# Notes on an Arginine-Rich Epitope: Antibody Variants Against a Phage Connector Protein

## The site and the starting antibody

The most distinctive residue of this site is an arginine on a target helix, which the starting antibody holds with both an acidic side chain and a tyrosine. The target is a head-tail connector protein from Alphaproteobacteria, and the sequence may be one domain of it. Proteins of this family help join the head of a tailed phage to its tail.

Target sequence: MTDLSALKLHLRLDADDTSEDTLLEAKLAAATAMARAYTGTSRTGPVRDEAILKIAAELYENREADAAPVEALRLLDPFRNWTFG

Starting antibody, heavy and light variable domains: VH: EVQLQESGPSLVKPSQTLSLTCSVTGDSVTSVMWSWIRKFPGNKLEYMGYIEDDGDTSYHPSLKSRISITRDTSKNQYYLQLNSVTTEDTATYYCARNLLDYWGQGTSVTVSS VL: DIVLTQSPATLSVTPGDSVSLSCRASQSVVYSLHWYQQKSHESPRLLIKYASMLESGIPSRFSGSGSGTDFTLSINSVETEDFGMYFCQQSLDDPRTFGGGTKLEIK

Residues are numbered sequentially along each chain. Every structure and every outcome below was computed by a structure prediction model, and none has been checked by experiment.

The arginine is target Arg36. Heavy Glu52 formed a salt bridge with it and heavy Tyr50 a hydrogen bond, while light Arg96 placed a like charge nearby. In the adjoining target loop, heavy Met33 lay against Gly40, and heavy Asp53 reached Thr41 and Arg43. The light chain covered a less polar surface: Tyr31 sat among Leu59 and residues 65 to 69, and Tyr50 and Met53 lay along Tyr38 and Leu73. At another edge, heavy Asp101 paired with target Arg80.

## The heavy chain over Arg36 and Arg43

Edited by heavy Y50G and heavy D53N, the binder was predicted to bind the target less strongly, so the working design stayed as it was. Both residues sit in CDR-H2. Tyr50 had hydrogen-bonded to target Arg36, and Asp53 had contacted Thr41 and formed a salt bridge with Arg43. The model gave no reliable placement for the variant, so its new contacts are unknown. Glycine has no side chain to reach Arg36 and asparagine has no charge to offer Arg43, which may explain the loss, though the two mutations cannot be separated.

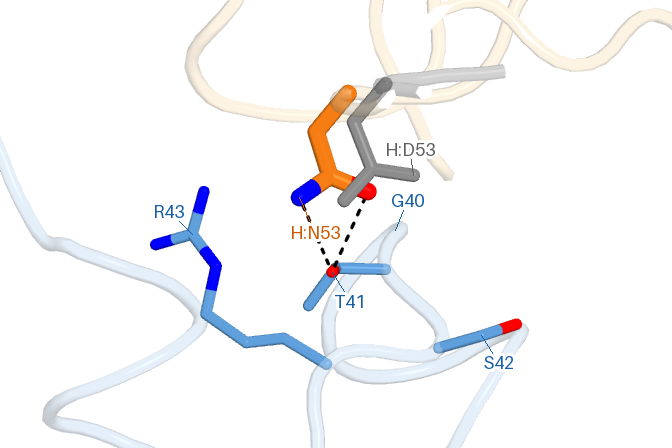
Close-up of heavy D53N, with the old side chain gray, the new one orange and target Gly40, Thr41, Ser42 and Arg43 blue. Here and below, any dashes link polar atoms that lie close in one sampled model; only those that persist from model to model count as bonds in the text.

As for heavy D53R with heavy R97G, the binder was predicted to end up binding far worse, and neither mutation was kept. Asp53 was again the residue that had contacted Thr41 and Arg43. Arg97, in CDR-H3, had only grazed target Arg80. No dependable pose emerged here either. A likely reason is that Arg53 would set positive charge against positive Arg43, but the accompanying R97G leaves that unproven.

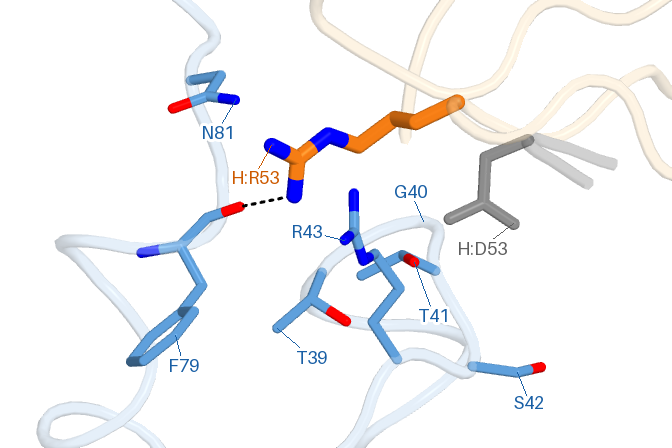
Close-up of heavy D53R beside target Thr39, Gly40, Thr41, Ser42, Arg43, Phe79 and Asn81.

## The outer edge and the light-chain pocket

When we introduced heavy D27T and light S52R, what we saw was looser predicted binding, and the working design was unchanged. Heavy Asp27, in CDR-H1, had touched target Thr83 only lightly, and light Ser52, in CDR-L2, had done the same at Ala68. The variant's pose was too uncertain to show what replaced those contacts. With such slight contacts beforehand, the starting interface does not explain the drop.

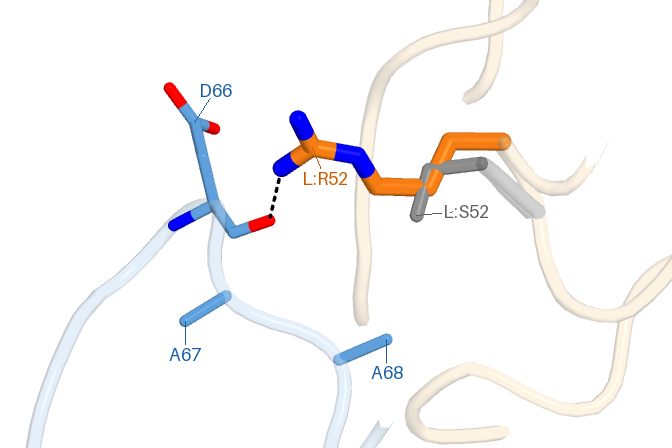
Close-up of light S52R beside target Asp66, Ala67 and Ala68.

With light Y31F applied, binding to the target was presumably enhanced, and the mutation was carried forward. Tyr31, in CDR-L1, had packed on Met34, Leu59 and residues 66 to 69, with hydrogen bonds to the backbone of Ala65 and Ala67. Phe31 kept all of that packing except Met34 and gave up the hydrogen bonds; a backbone bond from heavy Thr30 to Arg43 also disappeared. Perhaps burying the tyrosine hydroxyl in this largely nonpolar pocket cost more than its hydrogen bonds returned.

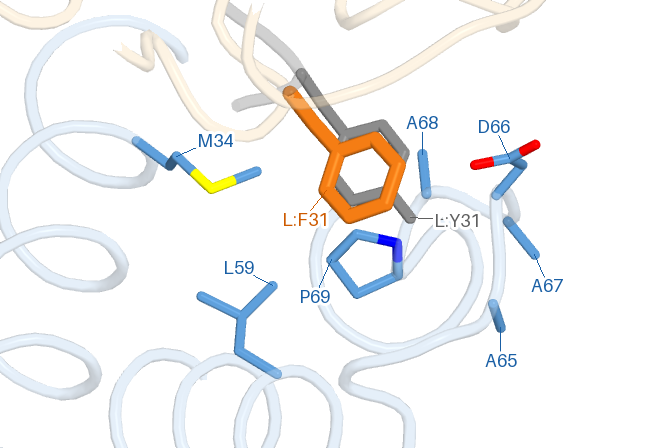
Close-up of light Y31F beside target Met34, Leu59, Ala65, Asp66, Ala67, Ala68 and Pro69.

Edited by heavy D27I and light F31Y, the binder was predicted to bind less strongly, and the working design kept Phe31. Returning to tyrosine restored packing on Met34 and a hydrogen bond to the backbone of Ala67, but lost the contact with Asp66. Heavy Ile27 only brushed Trp82 and Phe84. Heavy Gly26 gained a backbone bond with Phe84, and light Lys49 packed on Tyr38. The added contacts did not bring a gain, which fits a cost for the buried hydroxyl, although D27I may have contributed.

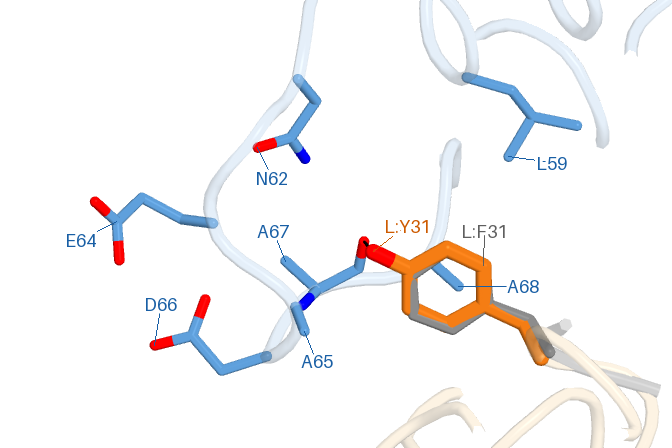
Close-up of light F31Y beside target Leu59, Asn62, Glu64, Ala65, Asp66, Ala67 and Ala68.

## Around Arg36, Ala37 and Gly40

As for heavy S58H with light R96Y, the binder was predicted to end up binding better, and both mutations joined the working design. Heavy Ser58, in CDR-H2, had made no lasting contact; His58 hydrogen-bonded to target Arg36. Light Arg96, in CDR-L3, had held its positive charge near that same arginine, whereas Tyr96 lightly touched Arg36 and Ala37. Relief of the like-charge repulsion is a plausible contributor, but the pair was never split.

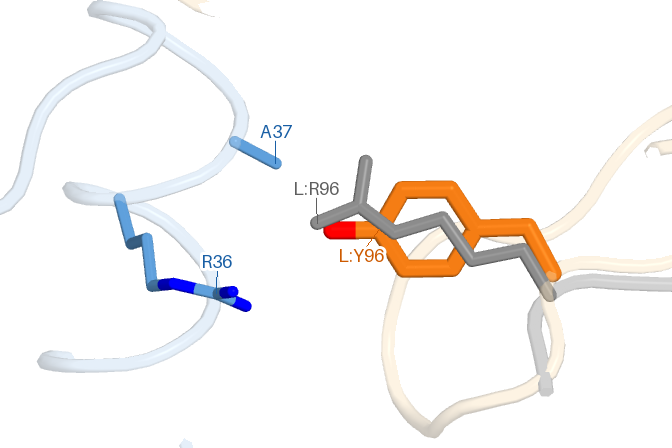
Close-up of light R96Y beside target Arg36 and Ala37.

When we introduced heavy T30N and heavy D53Y, what we saw was steady predicted binding, and neither mutation was adopted. Thr30 had barely met Arg43, and Asn30 made a similarly faint contact with Trp82. Asp53 lost its salt bridge with Arg43 and its contacts with Thr41, while Tyr53 packed on Arg43. Heavy Glu52 gained a hydrogen bond to the backbone of Ser42, and heavy Leu99 packed on Ala37. An aromatic ring against Arg43 may have partly made up for the missing charge.

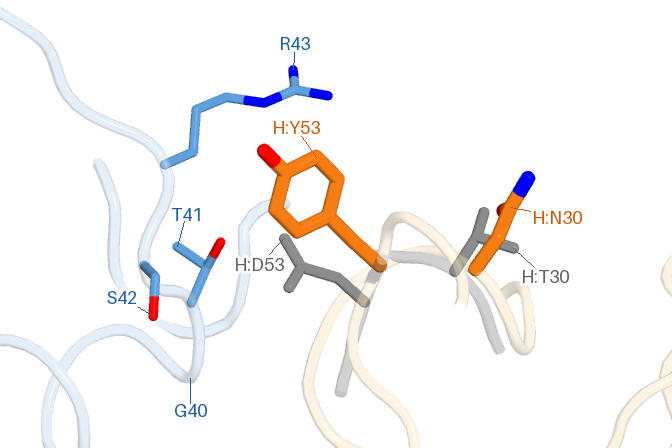
Close-up of heavy D53Y and heavy T30N beside target Gly40, Thr41, Ser42 and Arg43.

With heavy M33F and light S91L applied, binding to the target was presumably enhanced, and both mutations were carried forward. Met33, in CDR-H1, had packed only on Gly40; Phe33 spread over Arg36, Gly40, Thr41 and Ser42 and kept the backbone bond with Gly40. In CDR-L3, Ser91 had grazed Ala37, while Leu91 packed on it. Heavy Leu99 also packed on Ala37, light Lys49 packed on Tyr38, and light Glu55 formed a salt bridge with Arg80. Heavy Val32 lost its packing on Gly40, and heavy Asn98 its hydrogen bond to the backbone of Ala37. The larger nonpolar contact area may have helped, without showing which mutation mattered more.

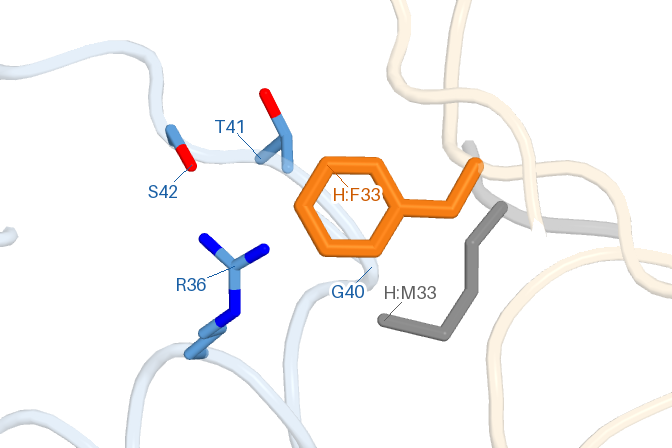
Close-up of heavy M33F beside target Arg36, Gly40, Thr41 and Ser42.

Edited by heavy L99F, the binder was predicted to bind less strongly, so Leu99 remained. This CDR-H3 residue packed on target Ala37 both before and after. Around it, heavy Val32 packed on Gly40 and Asp53 gained hydrogen bonds to Ser42 and its backbone. Against that, Glu52 lost its hydrogen bond to Ser42, light Lys49 its packing on Tyr38, and light Met53 its packing on Leu73. The bulkier ring may have disturbed neighboring contacts more than it improved its own.

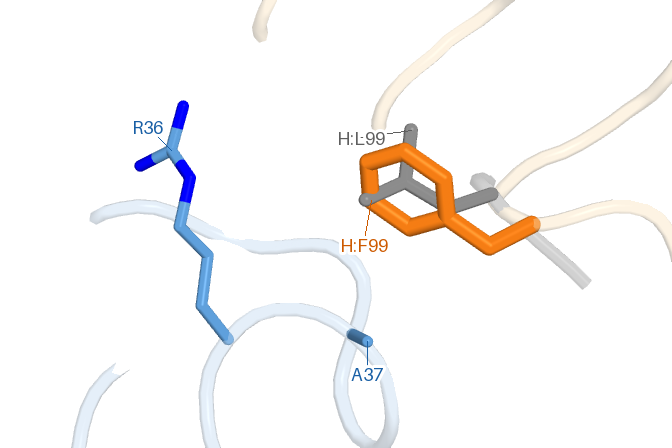
Close-up of heavy L99F beside target Arg36 and Ala37.

## Polar anchors and the nonpolar helix face

As for heavy N98S with light S32I, the binder was predicted to end up binding far worse, and both mutations were dropped. Heavy Asn98 had lightly touched Thr39 and Gly40; Ser98 touched only Gly40. Light Ser32 had grazed Met34, whereas Ile32 packed on Ala30, Ala33 and Met34. Heavy Val32 and light Tyr50 also gained packing, on Gly40 and Ala37. Yet Glu52 and His58 both lost Arg36, and heavy Asp101 lost Arg80. The missing polar and charged contacts probably outweighed the new nonpolar ones, though neither mutation can be singled out.

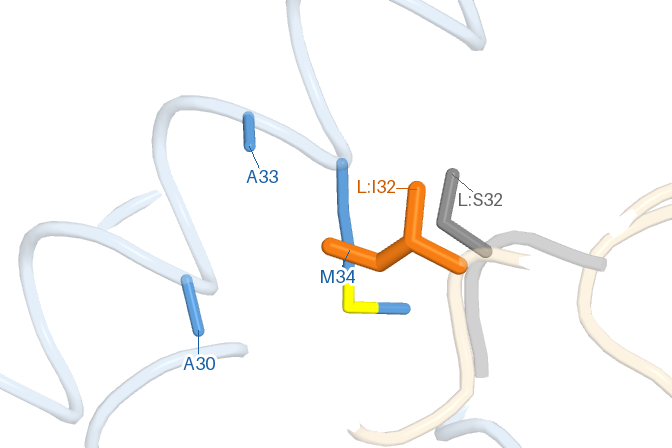
Close-up of light S32I beside target Ala30, Ala33 and Met34.

When we introduced heavy S31Q, what we saw was steady predicted binding, and the working design retained Ser31. In CDR-H1, residue 31 used its backbone to hydrogen-bond to target Arg43, and that bond survived. Since the side chain was not making the contact, swapping one polar side chain for a longer one plausibly mattered little.

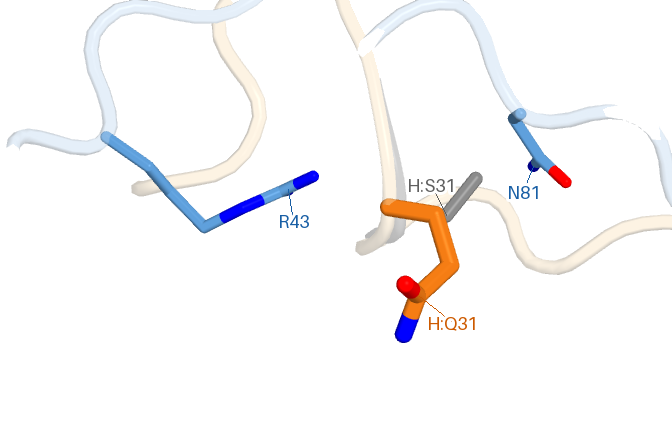
Close-up of heavy S31Q beside target Arg43 and Asn81.

With heavy E52A and light F31Y applied, binding to the target was presumably much reduced, and neither mutation was kept. Glu52 had formed a salt bridge with Arg36 and a hydrogen bond to Ser42, while Phe31 had packed on Leu59 and residues 65 to 69. The model could not place this variant with confidence. Alanine cannot supply the negative charge that faced Arg36, a likely part of the loss, but the return to Tyr31 may have added to it.

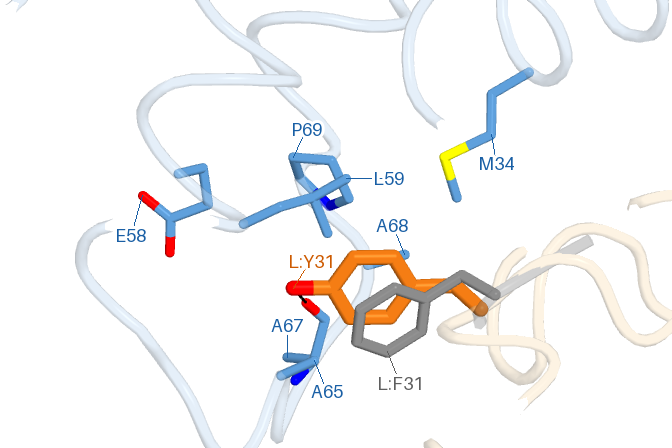
Close-up of light F31Y beside target Met34, Glu58, Leu59, Ala65, Ala67, Ala68 and Pro69.

Edited by light F31S alone, the binder was predicted to bind less strongly, and Phe31 stayed. Ser31 hydrogen-bonded to the backbone of Ala68 and packed on that residue, but the wider contact with Leu59, Ala65, Asp66, Ala67 and Pro69 was gone. Heavy Val32, light Val30 and light Met53 gained packing on Gly40, Met34 and Tyr38, respectively. Heavy Phe33 lost Ser42, heavy Leu99 lost Ala37, and light Lys49 lost Tyr38. The small polar side chain probably filled the pocket too poorly.

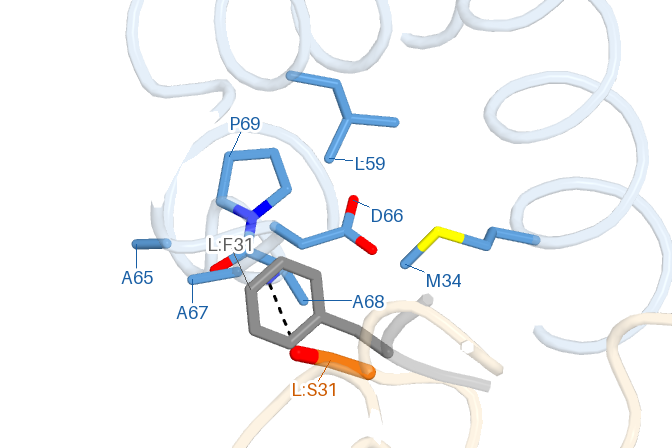
Close-up of light F31S beside target Met34, Leu59, Ala65, Asp66, Ala67, Ala68 and Pro69.

As for light L92E, the binder was predicted to end up binding far worse, and Leu92 was retained. In CDR-L3, Leu92 had packed on target Ala30; Glu92 made no lasting contact. Light Phe31 gained Met34, but heavy Leu99 lost Ala37 and light Val30 lost Leu59. A charged side chain is probably a poor substitute for a nonpolar one beside alanine, which offers it no charge partner.

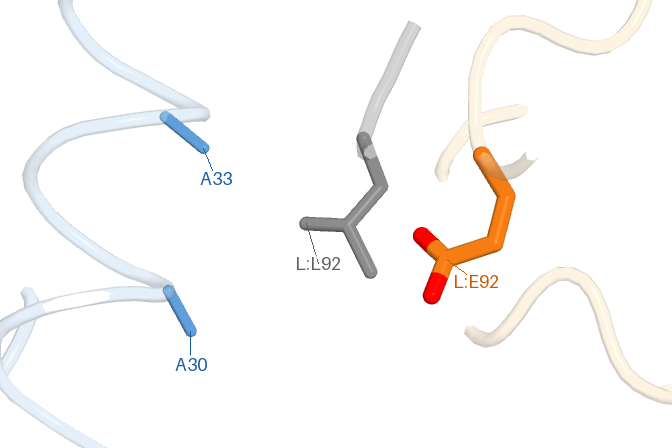
Close-up of light L92E beside target Ala30 and Ala33.

## Arg80 and the outlying positions

When we introduced heavy D101G, what we saw was tighter predicted binding, and the mutation entered the working design. Asp101, in CDR-H3, had formed a salt bridge with target Arg80, which Gly101 barely touched. Heavy Leu100 gained a backbone hydrogen bond to Arg80, while Glu52 lost its bond to Ser42 and His58 its bond to Arg36. Light Glu55 still offered Arg80 an acidic partner, so Asp101 may have been dispensable, but the contacts do not fully explain the gain.

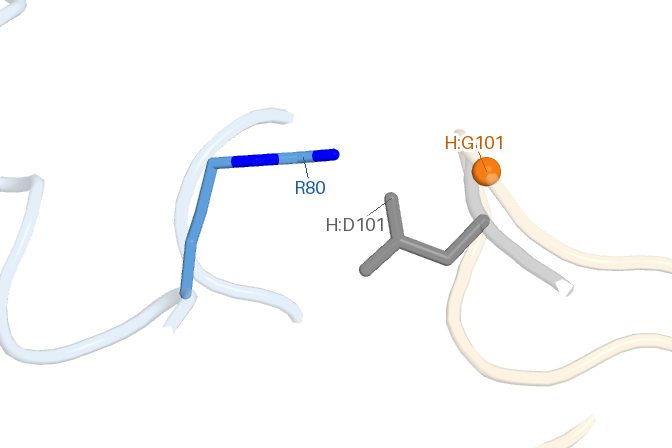
Close-up of heavy D101G beside target Arg80.

With heavy S31Y and light F31M applied, binding to the target was presumably much reduced, and both mutations were set aside. Heavy Ser31 had only brushed Arg43; Tyr31 packed on Phe84 instead. In the light chain, Phe31 had covered Leu59 and residues 66 to 69, but Met31 packed only on Ala67 and Ala68. Light Met53 exchanged Arg74 for Ala68. The reduced pocket contact is a plausible reason, with the heavy-chain mutation as a possible partner in the loss.

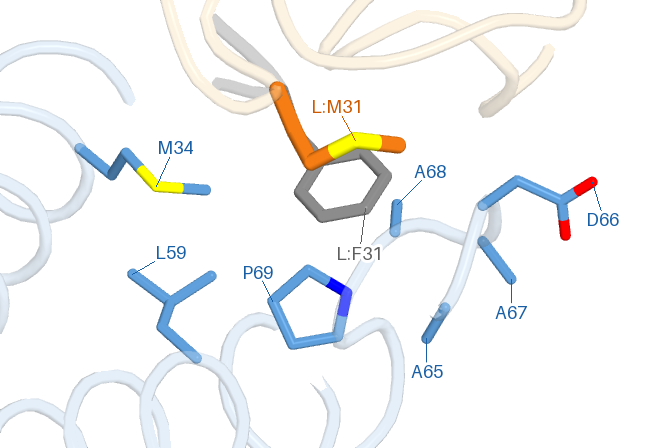
Close-up of light F31M beside target Met34, Leu59, Ala65, Asp66, Ala67, Ala68 and Pro69.

Edited by heavy G26A, the binder was predicted to bind just as strongly, and Gly26 was kept. Neither glycine nor alanine made a lasting contact from this CDR-H1 position, which fits the flat result. Heavy Glu52 regained its hydrogen bond to Ser42, with no visible benefit overall.

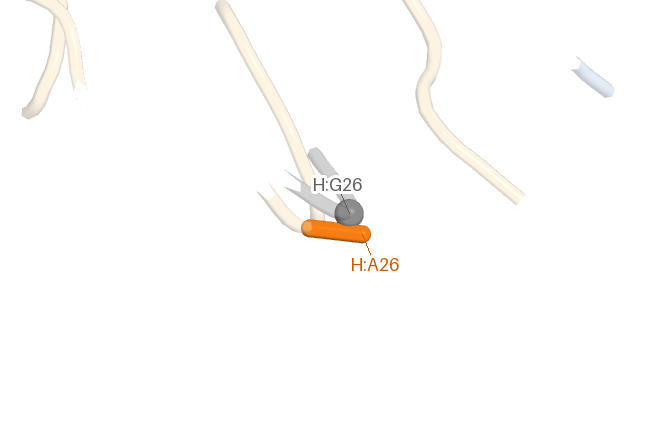
Close-up of heavy G26A, with no target residue near enough to be drawn.

As for light M53Y, the binder was predicted to end up binding worse, and Met53 stayed. In CDR-L2, both side chains packed on Tyr38, Val70, Leu73 and Arg74. Tyr53 even added a hydrogen bond to Asp77, and heavy Glu52 gained one to Ser42. These contacts therefore do not explain the decline.

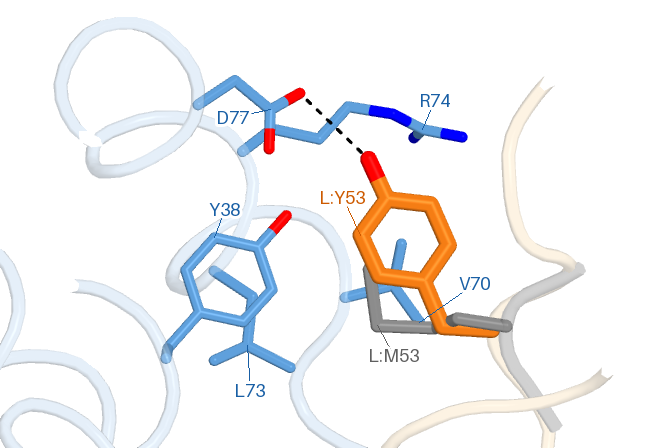
Close-up of light M53Y beside target Tyr38, Val70, Leu73, Arg74 and Asp77.

The best design overall was the one reached with heavy D101G. It also carried heavy M33F and S58H and light Y31F, S91L and R96Y, and was predicted to bind far better than the starting antibody.

Final antibody, heavy and light variable domains: VH: EVQLQESGPSLVKPSQTLSLTCSVTGDSVTSVFWSWIRKFPGNKLEYMGYIEDDGDTHYHPSLKSRISITRDTSKNQYYLQLNSVTTEDTATYYCARNLLGYWGQGTSVTVSS VL: DIVLTQSPATLSVTPGDSVSLSCRASQSVVFSLHWYQQKSHESPRLLIKYASMLESGIPSRFSGSGSGTDFTLSINSVETEDFGMYFCQQLLDDPYTFGGGTKLEIK

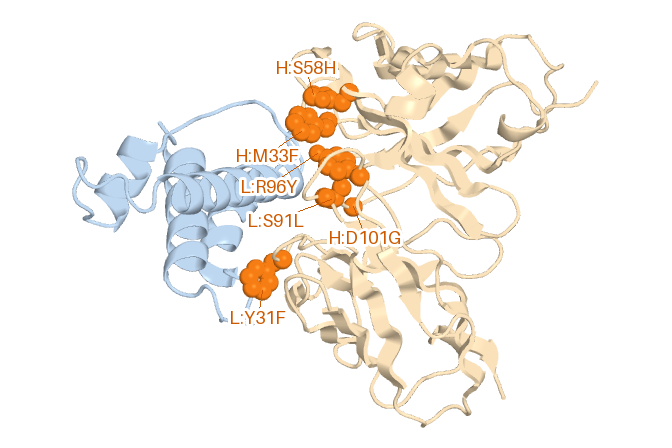
The whole final complex, with the target pale blue, the binder pale orange and the side chains that differ from the start shown as orange spheres.

## What this target wants from a binder

The predictions favor an acidic side chain at heavy 52 to face Arg36, with Tyr50 beside it, though both positions were tested only in pairs. At heavy 53, aspartate suits Arg43; tyrosine held level in a pair, while the pairs containing asparagine or arginine fell behind. Near Arg36, the predictions favor an uncharged aromatic at light 96 over another arginine, again with the doubt of a paired change.

Light 31 has the clearest preference: phenylalanine. Serine lost ground alone, and tyrosine and methionine did so in company. Nonpolar leucine suits light 92 beside Ala30, and glutamate there is best avoided. Leucine at heavy 99 and methionine at light 53 were favored over the larger aromatics tried. Phenylalanine at heavy 33 and leucine at light 91 worked as a pair over Gly40 and Ala37.

Near Arg80, the predictions favor glycine at heavy 101 while light Glu55 supplies the acid. Heavy 26 tolerated alanine and heavy 31 tolerated glutamine, so these positions offer little leverage on present evidence. Above all, the predictions warn against adding positive charge near the target's arginines, removing the acid that faces Arg36, or counting new contacts as proof of a better binder.